# Designing a minibinder for an Lrp/AsnC family regulator

The surface covered by this binder was a stretch of helix and its neighbouring loops, where leucine, alanine and isoleucine side chains lay among several glutamines and a lysine. It belonged to an Lrp/AsnC family transcriptional regulator from the bacterial candidate phyla.

The target sequence, which may be one domain of the protein: MFLEVVGVLQAYVLLKFHKDPKEALPIQEILKELKTIQGVKEAHALFGDIDGIALVEAQTPKLLTAIVQQISSVPGIERTDTRIVVP

The starting design, a helical minibinder of 93 residues: SSEESEESESESPEEIRQMRILMRIVNRYIAKMEEIEKSGKSDEEKAKEIKEIISDFIDDLVDFLEEGHLSKKTKKRAFAVLNKLIAIYNKLN

Co-folded model of the target and the binder:
Amino acid sequence: MFLEVVGVLQAYVLLKFHKDPKEALPIQEILKELKTIQGVKEAHALFGDIDGIALVEAQTPKLLTAIVQQISSVPGIERTDTRIVVP
Amino acid sequence: SSEESEESESESPEEIRQMRILMRIVNRYIAKMEEIEKSGKSDEEKAKEIKEIISDFIDDLVDFLEEGHLSKKTKKRAFAVLNKLIAIYNKLN
């Protein structure tokens, strides 16, 4: 039990936001929605090639996959790229 | 506004089928958890078994979502259930 908590998976989910006016949403609305997802610890907009980043924690790879799929379905998100943290 | 127009139209046969499949998954796992809650097992054993059931429930929902071709309404409902399950799973340890 204690060891399971220590073994929590961490990942950074790199985000691309829709730029097309028909699908684009205010960045703060996207970030607010991301923060409602269980397992999303932080979410930020970024300048540069990557439009945003979310810090995700999950106890299992199945949960991580589920959280990433949920992130991918948030309106305004065009694409995600998940980078699992190397312990 | 376009979503309001879509909500006023009848659902397609495929959308109805998708929603029925989703509800069958949900009801099956709710029934399993209710059986555990009614058992004479200790609270510790119940929590362990409930966590395993929720893990399987999440697995089936992820598989359902990965099949593709789901309507926007069906996906939204499935993700709402998934979000609640993840919260419960994390509270159980």

All structures and binding changes here were computed by a prediction model, and none was measured.

At the start, the binder's second helix placed Ile58, Asp59 and Val62 against target Leu63, Lys62 and Ala66 respectively, while its Lys51 hydrogen-bonded to target Gln59. Its third helix contributed Phe79, Leu82, Asn83, Ile86, Ala87 and Tyr89. Each variant was made from the best design so far, called the parent, and compared with it. All replacements were in the binder.

Variant 1. With S55T, V62T, F79I and A87K, the binder was predicted to bind more weakly than the parent. Binder Val62 had rested on target Ala66, Ala87 on target Gln38, and Phe79 across target Gln69, Gln70 and Ser73. Adding polarity at two nonpolar contacts may have hurt, but the variant could not be placed reliably, so its own contacts were unknown.

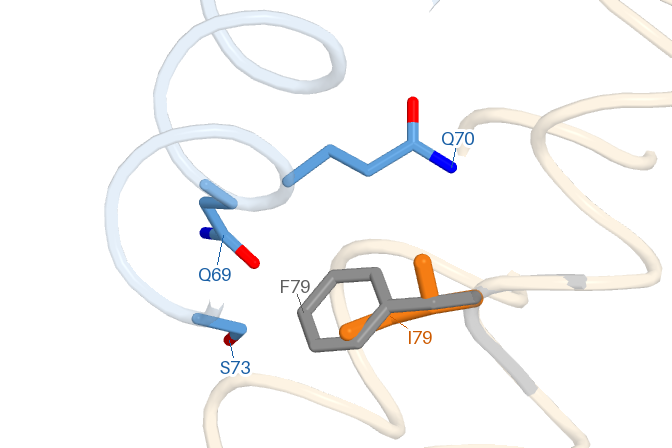
F79I laid onto the parent's pose near target Gln69, Gln70 and Ser73, with the old side chain gray, the new one orange and target residues blue. Throughout, dashed lines are the polar contacts of just the one model drawn; the discussion ignores those that don't recur across predictions.

Variant 2. With L65I and N83D in place, the model suggested poorer binding. Binder Leu65 had only grazed target Gln69, whereas Asn83 had hydrogen-bonded to the backbone of target Thr36 and Gln38. Aspartate has a similar shape but lacks asparagine's hydrogen-bond donor, a possible cause that could not be checked without a dependable complex.

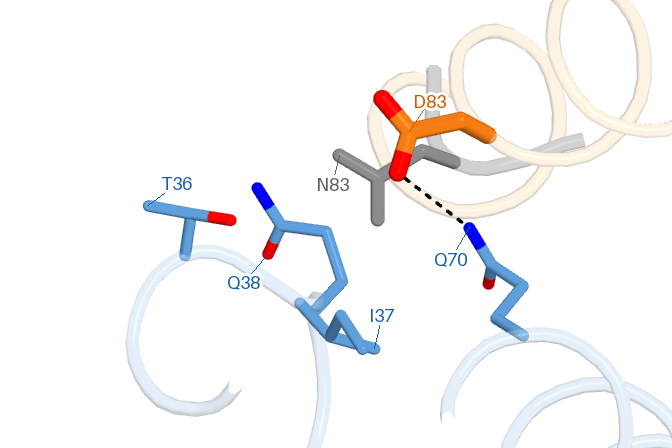
N83D beside target Thr36, Ile37, Gln38 and Gln70.

Variant 3. The replacements I58A, D59R, I86Q and Y89M moved predicted binding downward. Binder Ile58, Ile86 and Tyr89 had all touched target Leu63, and Asp59 had lain against target Lys62. No clear binding mode emerged. The set may have thinned the leucine's hydrophobic cover while bringing two positive charges together.

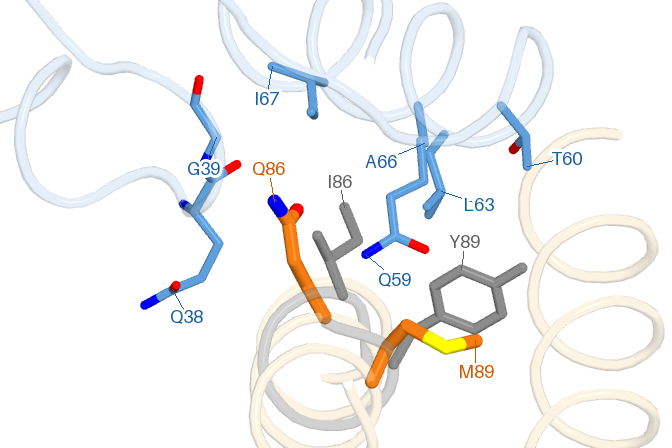
I86Q and Y89M on the parent's pose, with target residues including Gln38, Gln59 and Leu63.

Variant 4. A binder carrying S55Q and N83W was expected to bind less tightly than the parent. Binder Ser55 had no steady contact to lose, which made position 83 the likelier culprit. A bulky indole would struggle to reproduce asparagine's hydrogen bonds to the target backbone, although its actual placement remained uncertain.

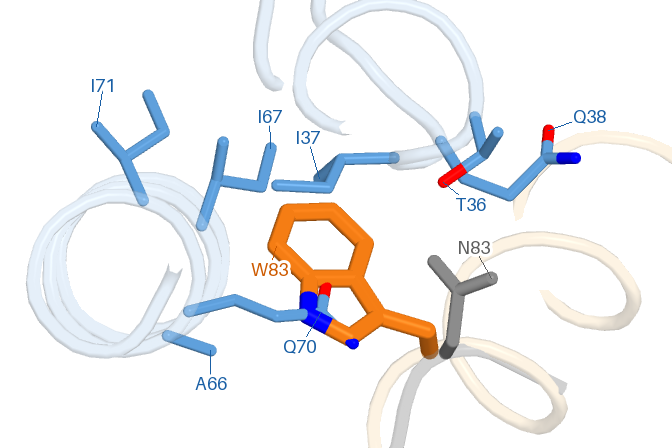
N83W on the parent's pose, with target residues including Thr36, Gln38 and Gln70.

Variant 5. Given S55F, V62H, A87Q and N93W, the binder plausibly bound worse, according to the model. Binder Val62 and Ala87 had met target Ala66 and Gln38, and the terminal Asn93 had just brushed target Gln59. All four side chains grew, so crowding was possible, but there was no trustworthy structure to show it.

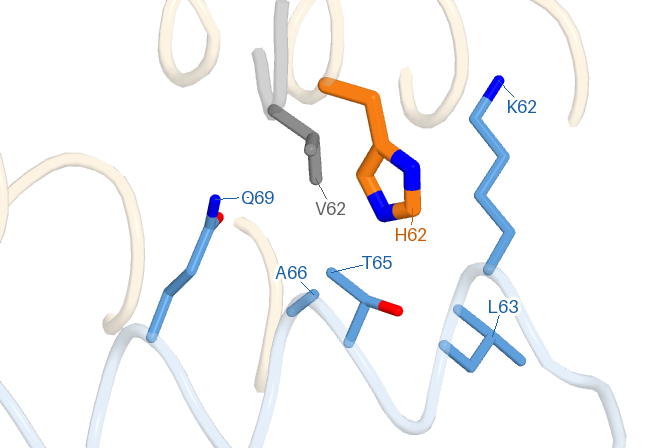
V62H near target Lys62, Leu63, Thr65, Ala66 and Gln69.

Variant 6. For F79N and N83V, the computed direction of binding was downward. Both binder positions had touched target Gln70 from the third helix. One lost a broad nonpolar ring and the other its hydrogen-bonding amide. Either loss could have mattered, and the model settled on no firm arrangement.

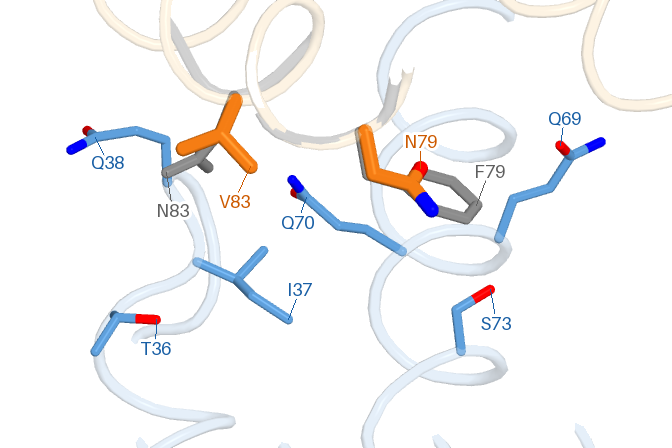
F79N and N83V on the parent's pose, with target residues including Thr36, Gln38, Gln70 and Ser73.

Variant 7. The I36V binder was predicted to bind about as strongly as the parent, which was retained. Binder Ile36 sat in the first helix with no lasting target contact, so trimming a carbon there probably meant little to the interface. The variant's position on the target was nevertheless uncertain.

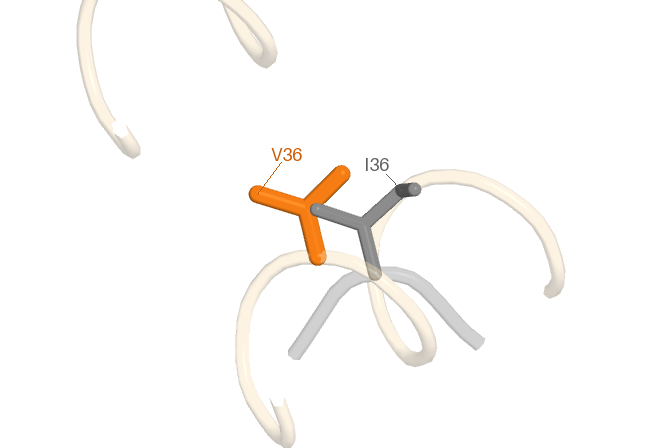
I36V, with no target residue close enough to be drawn.

Variant 8. With F79Y alone, modelled binding was worse. Tyrosine added only a hydroxyl to the ring that had covered target Gln69, Gln70 and Ser73. The new contacts could not be established, but the result suggested that this spot disfavored extra length or polarity, even among polar neighbours.

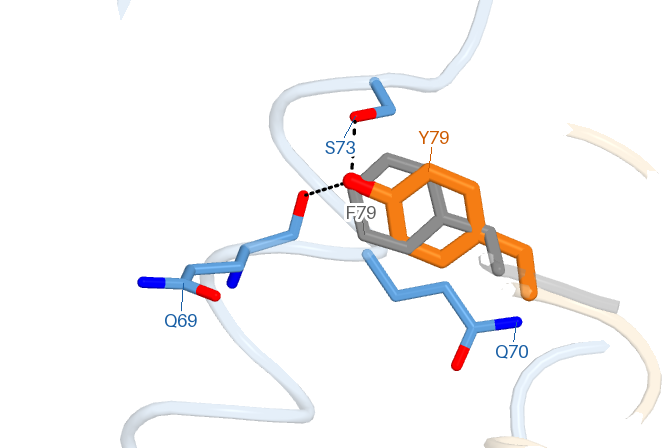
F79Y beside target Gln69, Gln70 and Ser73.

Variant 9. Combining F79N and L82W lowered predicted binding. Binder Leu82 had sat against target Ala66, whose small side chain lets a helix approach closely. Tryptophan may have been too large there, but the Phe79 ring disappeared at the same time, and no reliable complex distinguished the two effects.

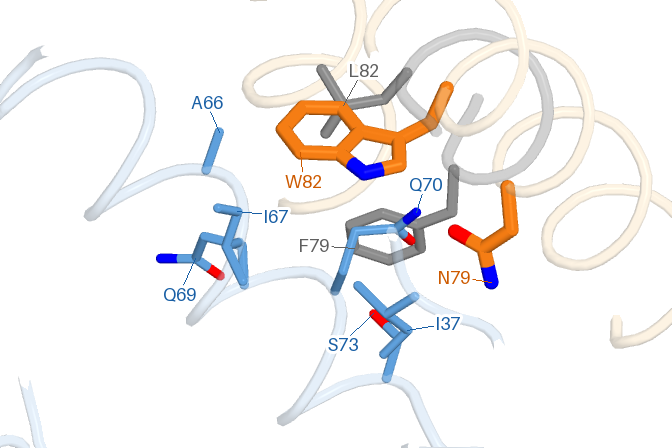
L82W and F79N, with target residues including Ala66, Gln69, Gln70 and Ser73.

Variant 10. The design with L65V and A87I was computed to bind more weakly than the parent. Binder Leu65 had been at the fringe, near target Gln69, and Ala87 had fitted against target Gln38. A branched isoleucine might not fit where a methyl group had, though the modelled placement was too doubtful to tell.

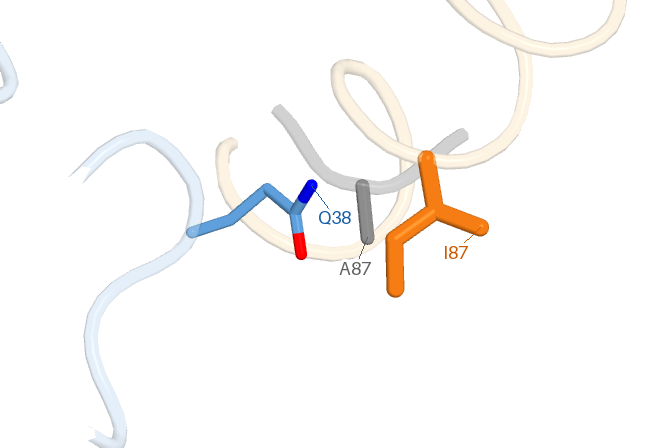
A87I beside target Gln38.

Variant 11. With D59E, V62I, L65D and N83D in place, the prediction pointed to poorer binding. The first two were conservative changes facing target Lys62 and Ala66. The others added negative charges and again removed the amide that had bonded to the target backbone. The docking was unresolved, leaving no single replacement to blame.

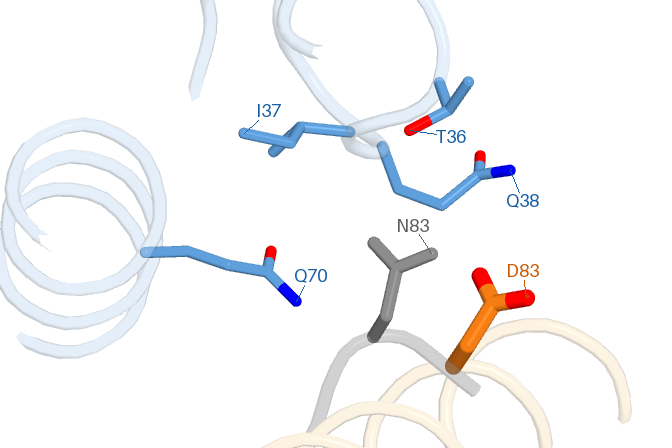
N83D on the parent's pose, near target Thr36, Ile37, Gln38 and Gln70.

Variant 12. I58H by itself sent expected binding downward. Binder Ile58 had made a hydrophobic contact from the second helix to target Leu63. Histidine's flat, polar ring was probably a poor partner for that leucine, although the model offered no convincing view of where it went.

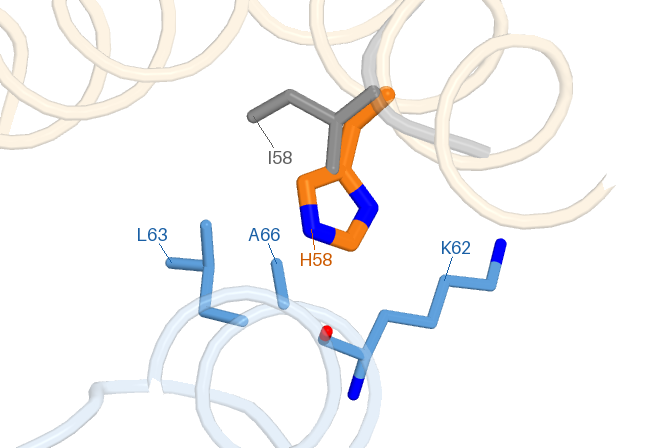
I58H on the parent's pose, near target Lys62, Leu63 and Ala66.

Variant 13. The binder carrying I30V and V62L was predicted to bind far more strongly than the parent. Binder Leu62 kept valine's contact with target Ala66 and also reached target Gln69. Nearby, target Lys62 gained a hydrogen bond from binder Ser55 and a contact with binder Ile58. Position 30, in the first helix, had no steady target contact before or after. Leucine's longer reach therefore seemed the likelier explanation, though it was not tested alone. Both replacements were carried forward.

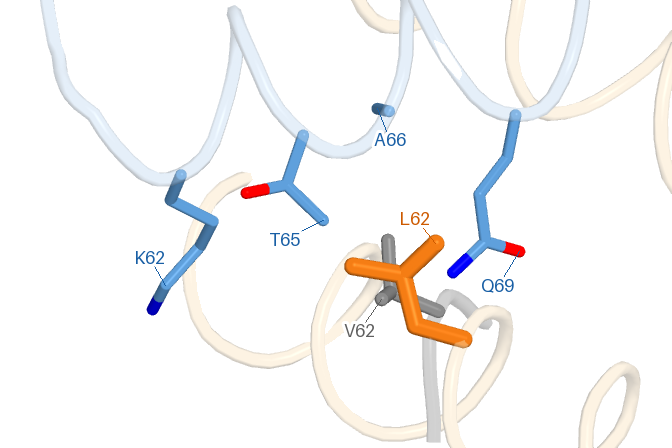
V62L with target Lys62, Thr65, Ala66 and Gln69.

Variant 14. With S55D, I58V, K76R and I86V added, the model suggested better binding. Binder Val86 still touched target Gln38 but met Ile67 in place of Leu63. Binder Val58 stayed against target Lys62, and Asp55 kept a backbone hydrogen bond to that lysine while losing serine's other bond. Position 76 remained without a stable partner. Smaller side chains may have seated the helices better, or the added acid may have suited the lysine. All four entered the new parent.

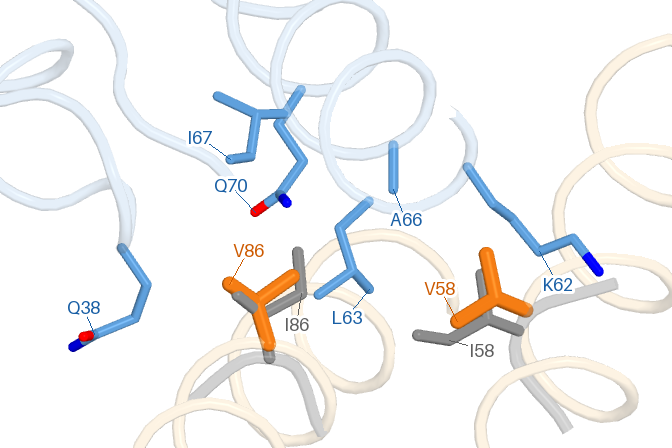
I86V and I58V, with target residues including Gln38, Lys62, Leu63 and Ile67.

Variant 15. After E44H, L62Y, L82A and N83Q, predicted binding fell sharply. In the parent, Leu62 now lay on target Thr65 and Gln69, Leu82 covered target Ala66, and Glu44 made no regular contact. The variant found no secure placement. Enlarging one leucine, truncating the other and lengthening the amide at 83 could each have spoiled the fit.

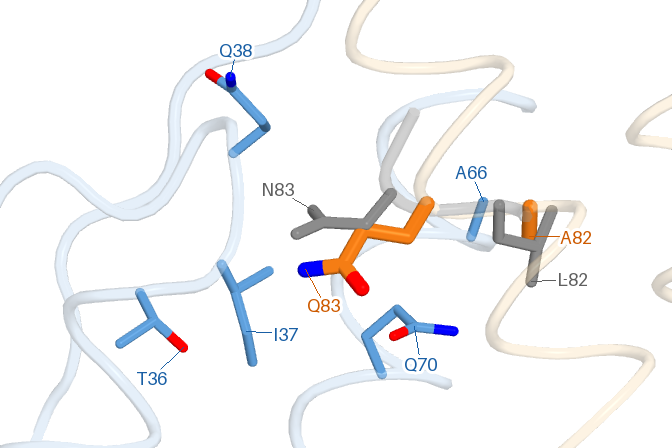
N83Q and L82A near target Thr36, Ile37, Gln38, Ala66 and Gln70.

Variant 16. A binder with D55N, D59N, L82F and N83H was expected to bind far more weakly than the parent. Both binder aspartates had engaged target Lys62, Asp59 through a salt bridge that neutral asparagine cannot form. The new rings may also have crowded target Ala66 and the backbone around Gln38, but the resulting geometry was unreliable.

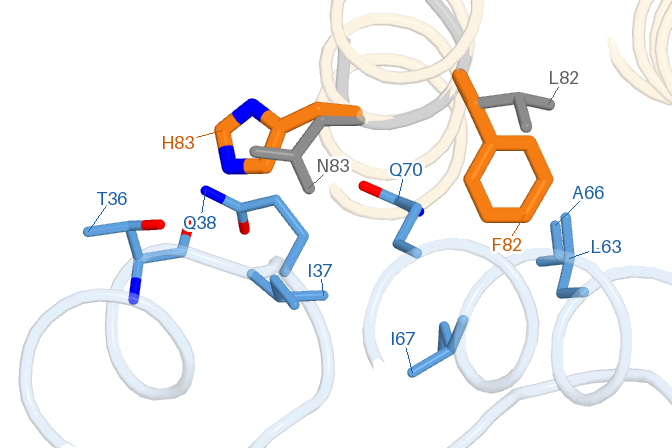
N83H and L82F on the parent's pose, with target residues including Thr36, Gln38 and Ala66.

Variant 17. With E44K, D55M, D59I and F79M in place, modelled binding was much worse. Binder Met79 kept phenylalanine's partners, Met55 touched target Lys62 and Leu63, and Lys44 made no steady contact. Binder Ile59 still met target Lys62, but that lysine lost its salt bridge, its hydrogen bond with position 55 and its contact with binder Val58. Binder Leu62 gained target Ala66. Nonpolar packing apparently did not make up for the lost polar interactions, although none of the replacements was isolated.

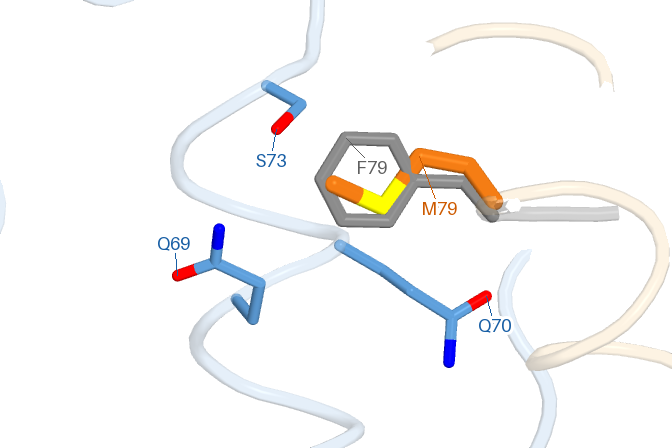
F79M beside target Gln69, Gln70 and Ser73.

Variant 18. V58W, F79N, N83Y and Y89L drove computed binding steeply downward. Binder Val58 had touched target Lys62, and Tyr89 had spread over target Gln59, Thr60 and Leu63. Large rings at 58 and 83, with smaller side chains at 79 and 89, probably reshaped too much of the binding face. No credible complex was obtained.

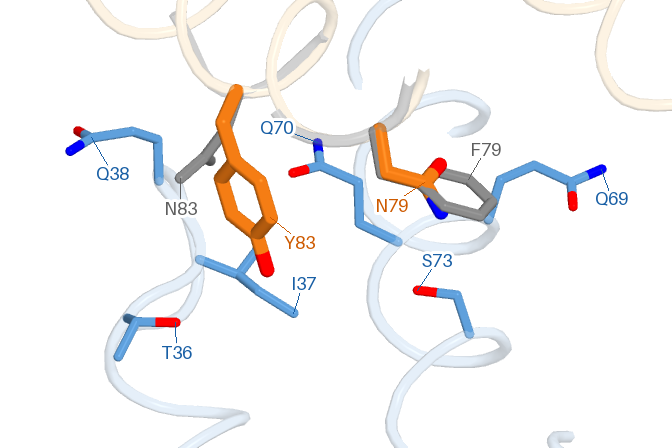
N83Y and F79N on the parent's pose, with target residues including Thr36, Gln38, Gln70 and Ser73.

Variant 19. The F79L binder was predicted to bind more strongly than the parent, and the replacement was kept. Leucine touched target Gln69, Gln70 and Ser73 just as phenylalanine had, so the contacts did not explain the gain. A compact nonpolar side chain may simply have fitted more comfortably, consistent with the earlier result for tyrosine.

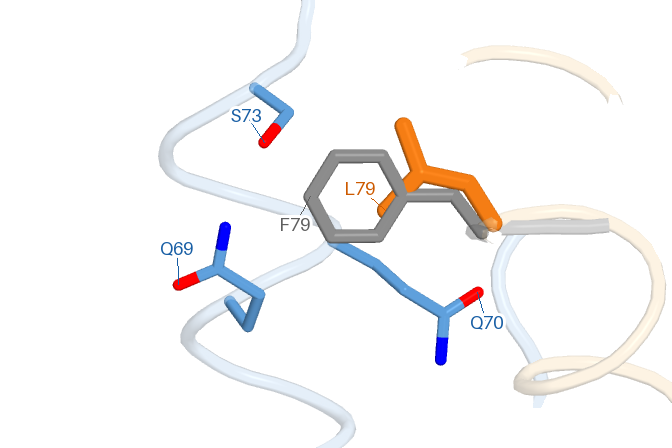
F79L beside target Gln69, Gln70 and Ser73.

Variant 19 was the best design overall, carrying I30V, S55D, I58V, V62L, K76R, F79L and I86V. Its interface was modelled with confidence, and its predicted binding was far better than that of the starting design.

Its sequence: SSEESEESESESPEEIRQMRILMRIVNRYVAKMEEIEKSGKSDEEKAKEIKEIIDDFVDDLLDFLEEGHLSKKTKRRALAVLNKLVAIYNKLN

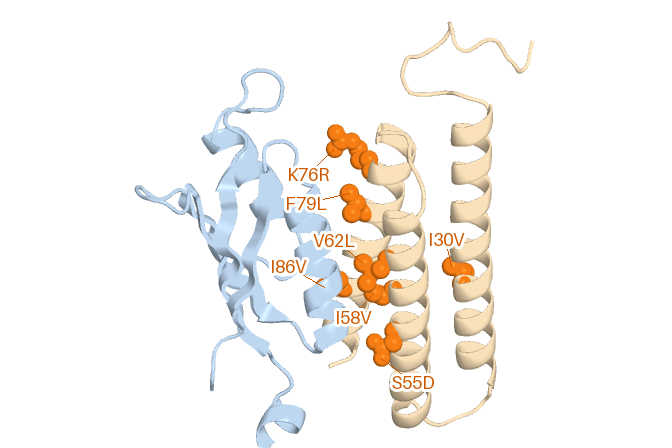
The final complex, with the target pale blue, the binder pale orange and side chains that differ from the start as orange spheres.

Against this target, the predictions favored two binder helices presenting medium-sized, nonpolar side chains. Binder Leu62 lay on target Thr65 and Gln69, Leu79 on target Gln69, Gln70 and Ser73, and Leu82 on target Ala66 and Gln70. Binder Val58 met target Lys62, while Val86 met target Gln38 and Ile67. Many of those partners are polar, but their carbon atoms still offer surface for packing. Of the retained replacements, only F79L was shown to help the prediction on its own.

The favored designs also kept specific polar contacts. Binder Asn83 bonded to the backbone of target Thr36 and Gln38, and binder Asp59 paired with target Lys62. Every variant that replaced either fared worse, though always alongside other changes. At the edge of the final interface, the binder's small Ala87 sat by target Gln38, its Tyr89 covered target Gln59, Thr60 and Leu63, and its Asn93 hydrogen-bonded to target Gln59.

The predictions argued most directly against histidine at binder position 58 and tyrosine at 79. More tentatively, they discouraged rings at 62, 82 and 83, extra bulk at 87, and removing the negative charge that faced the target's Lys62.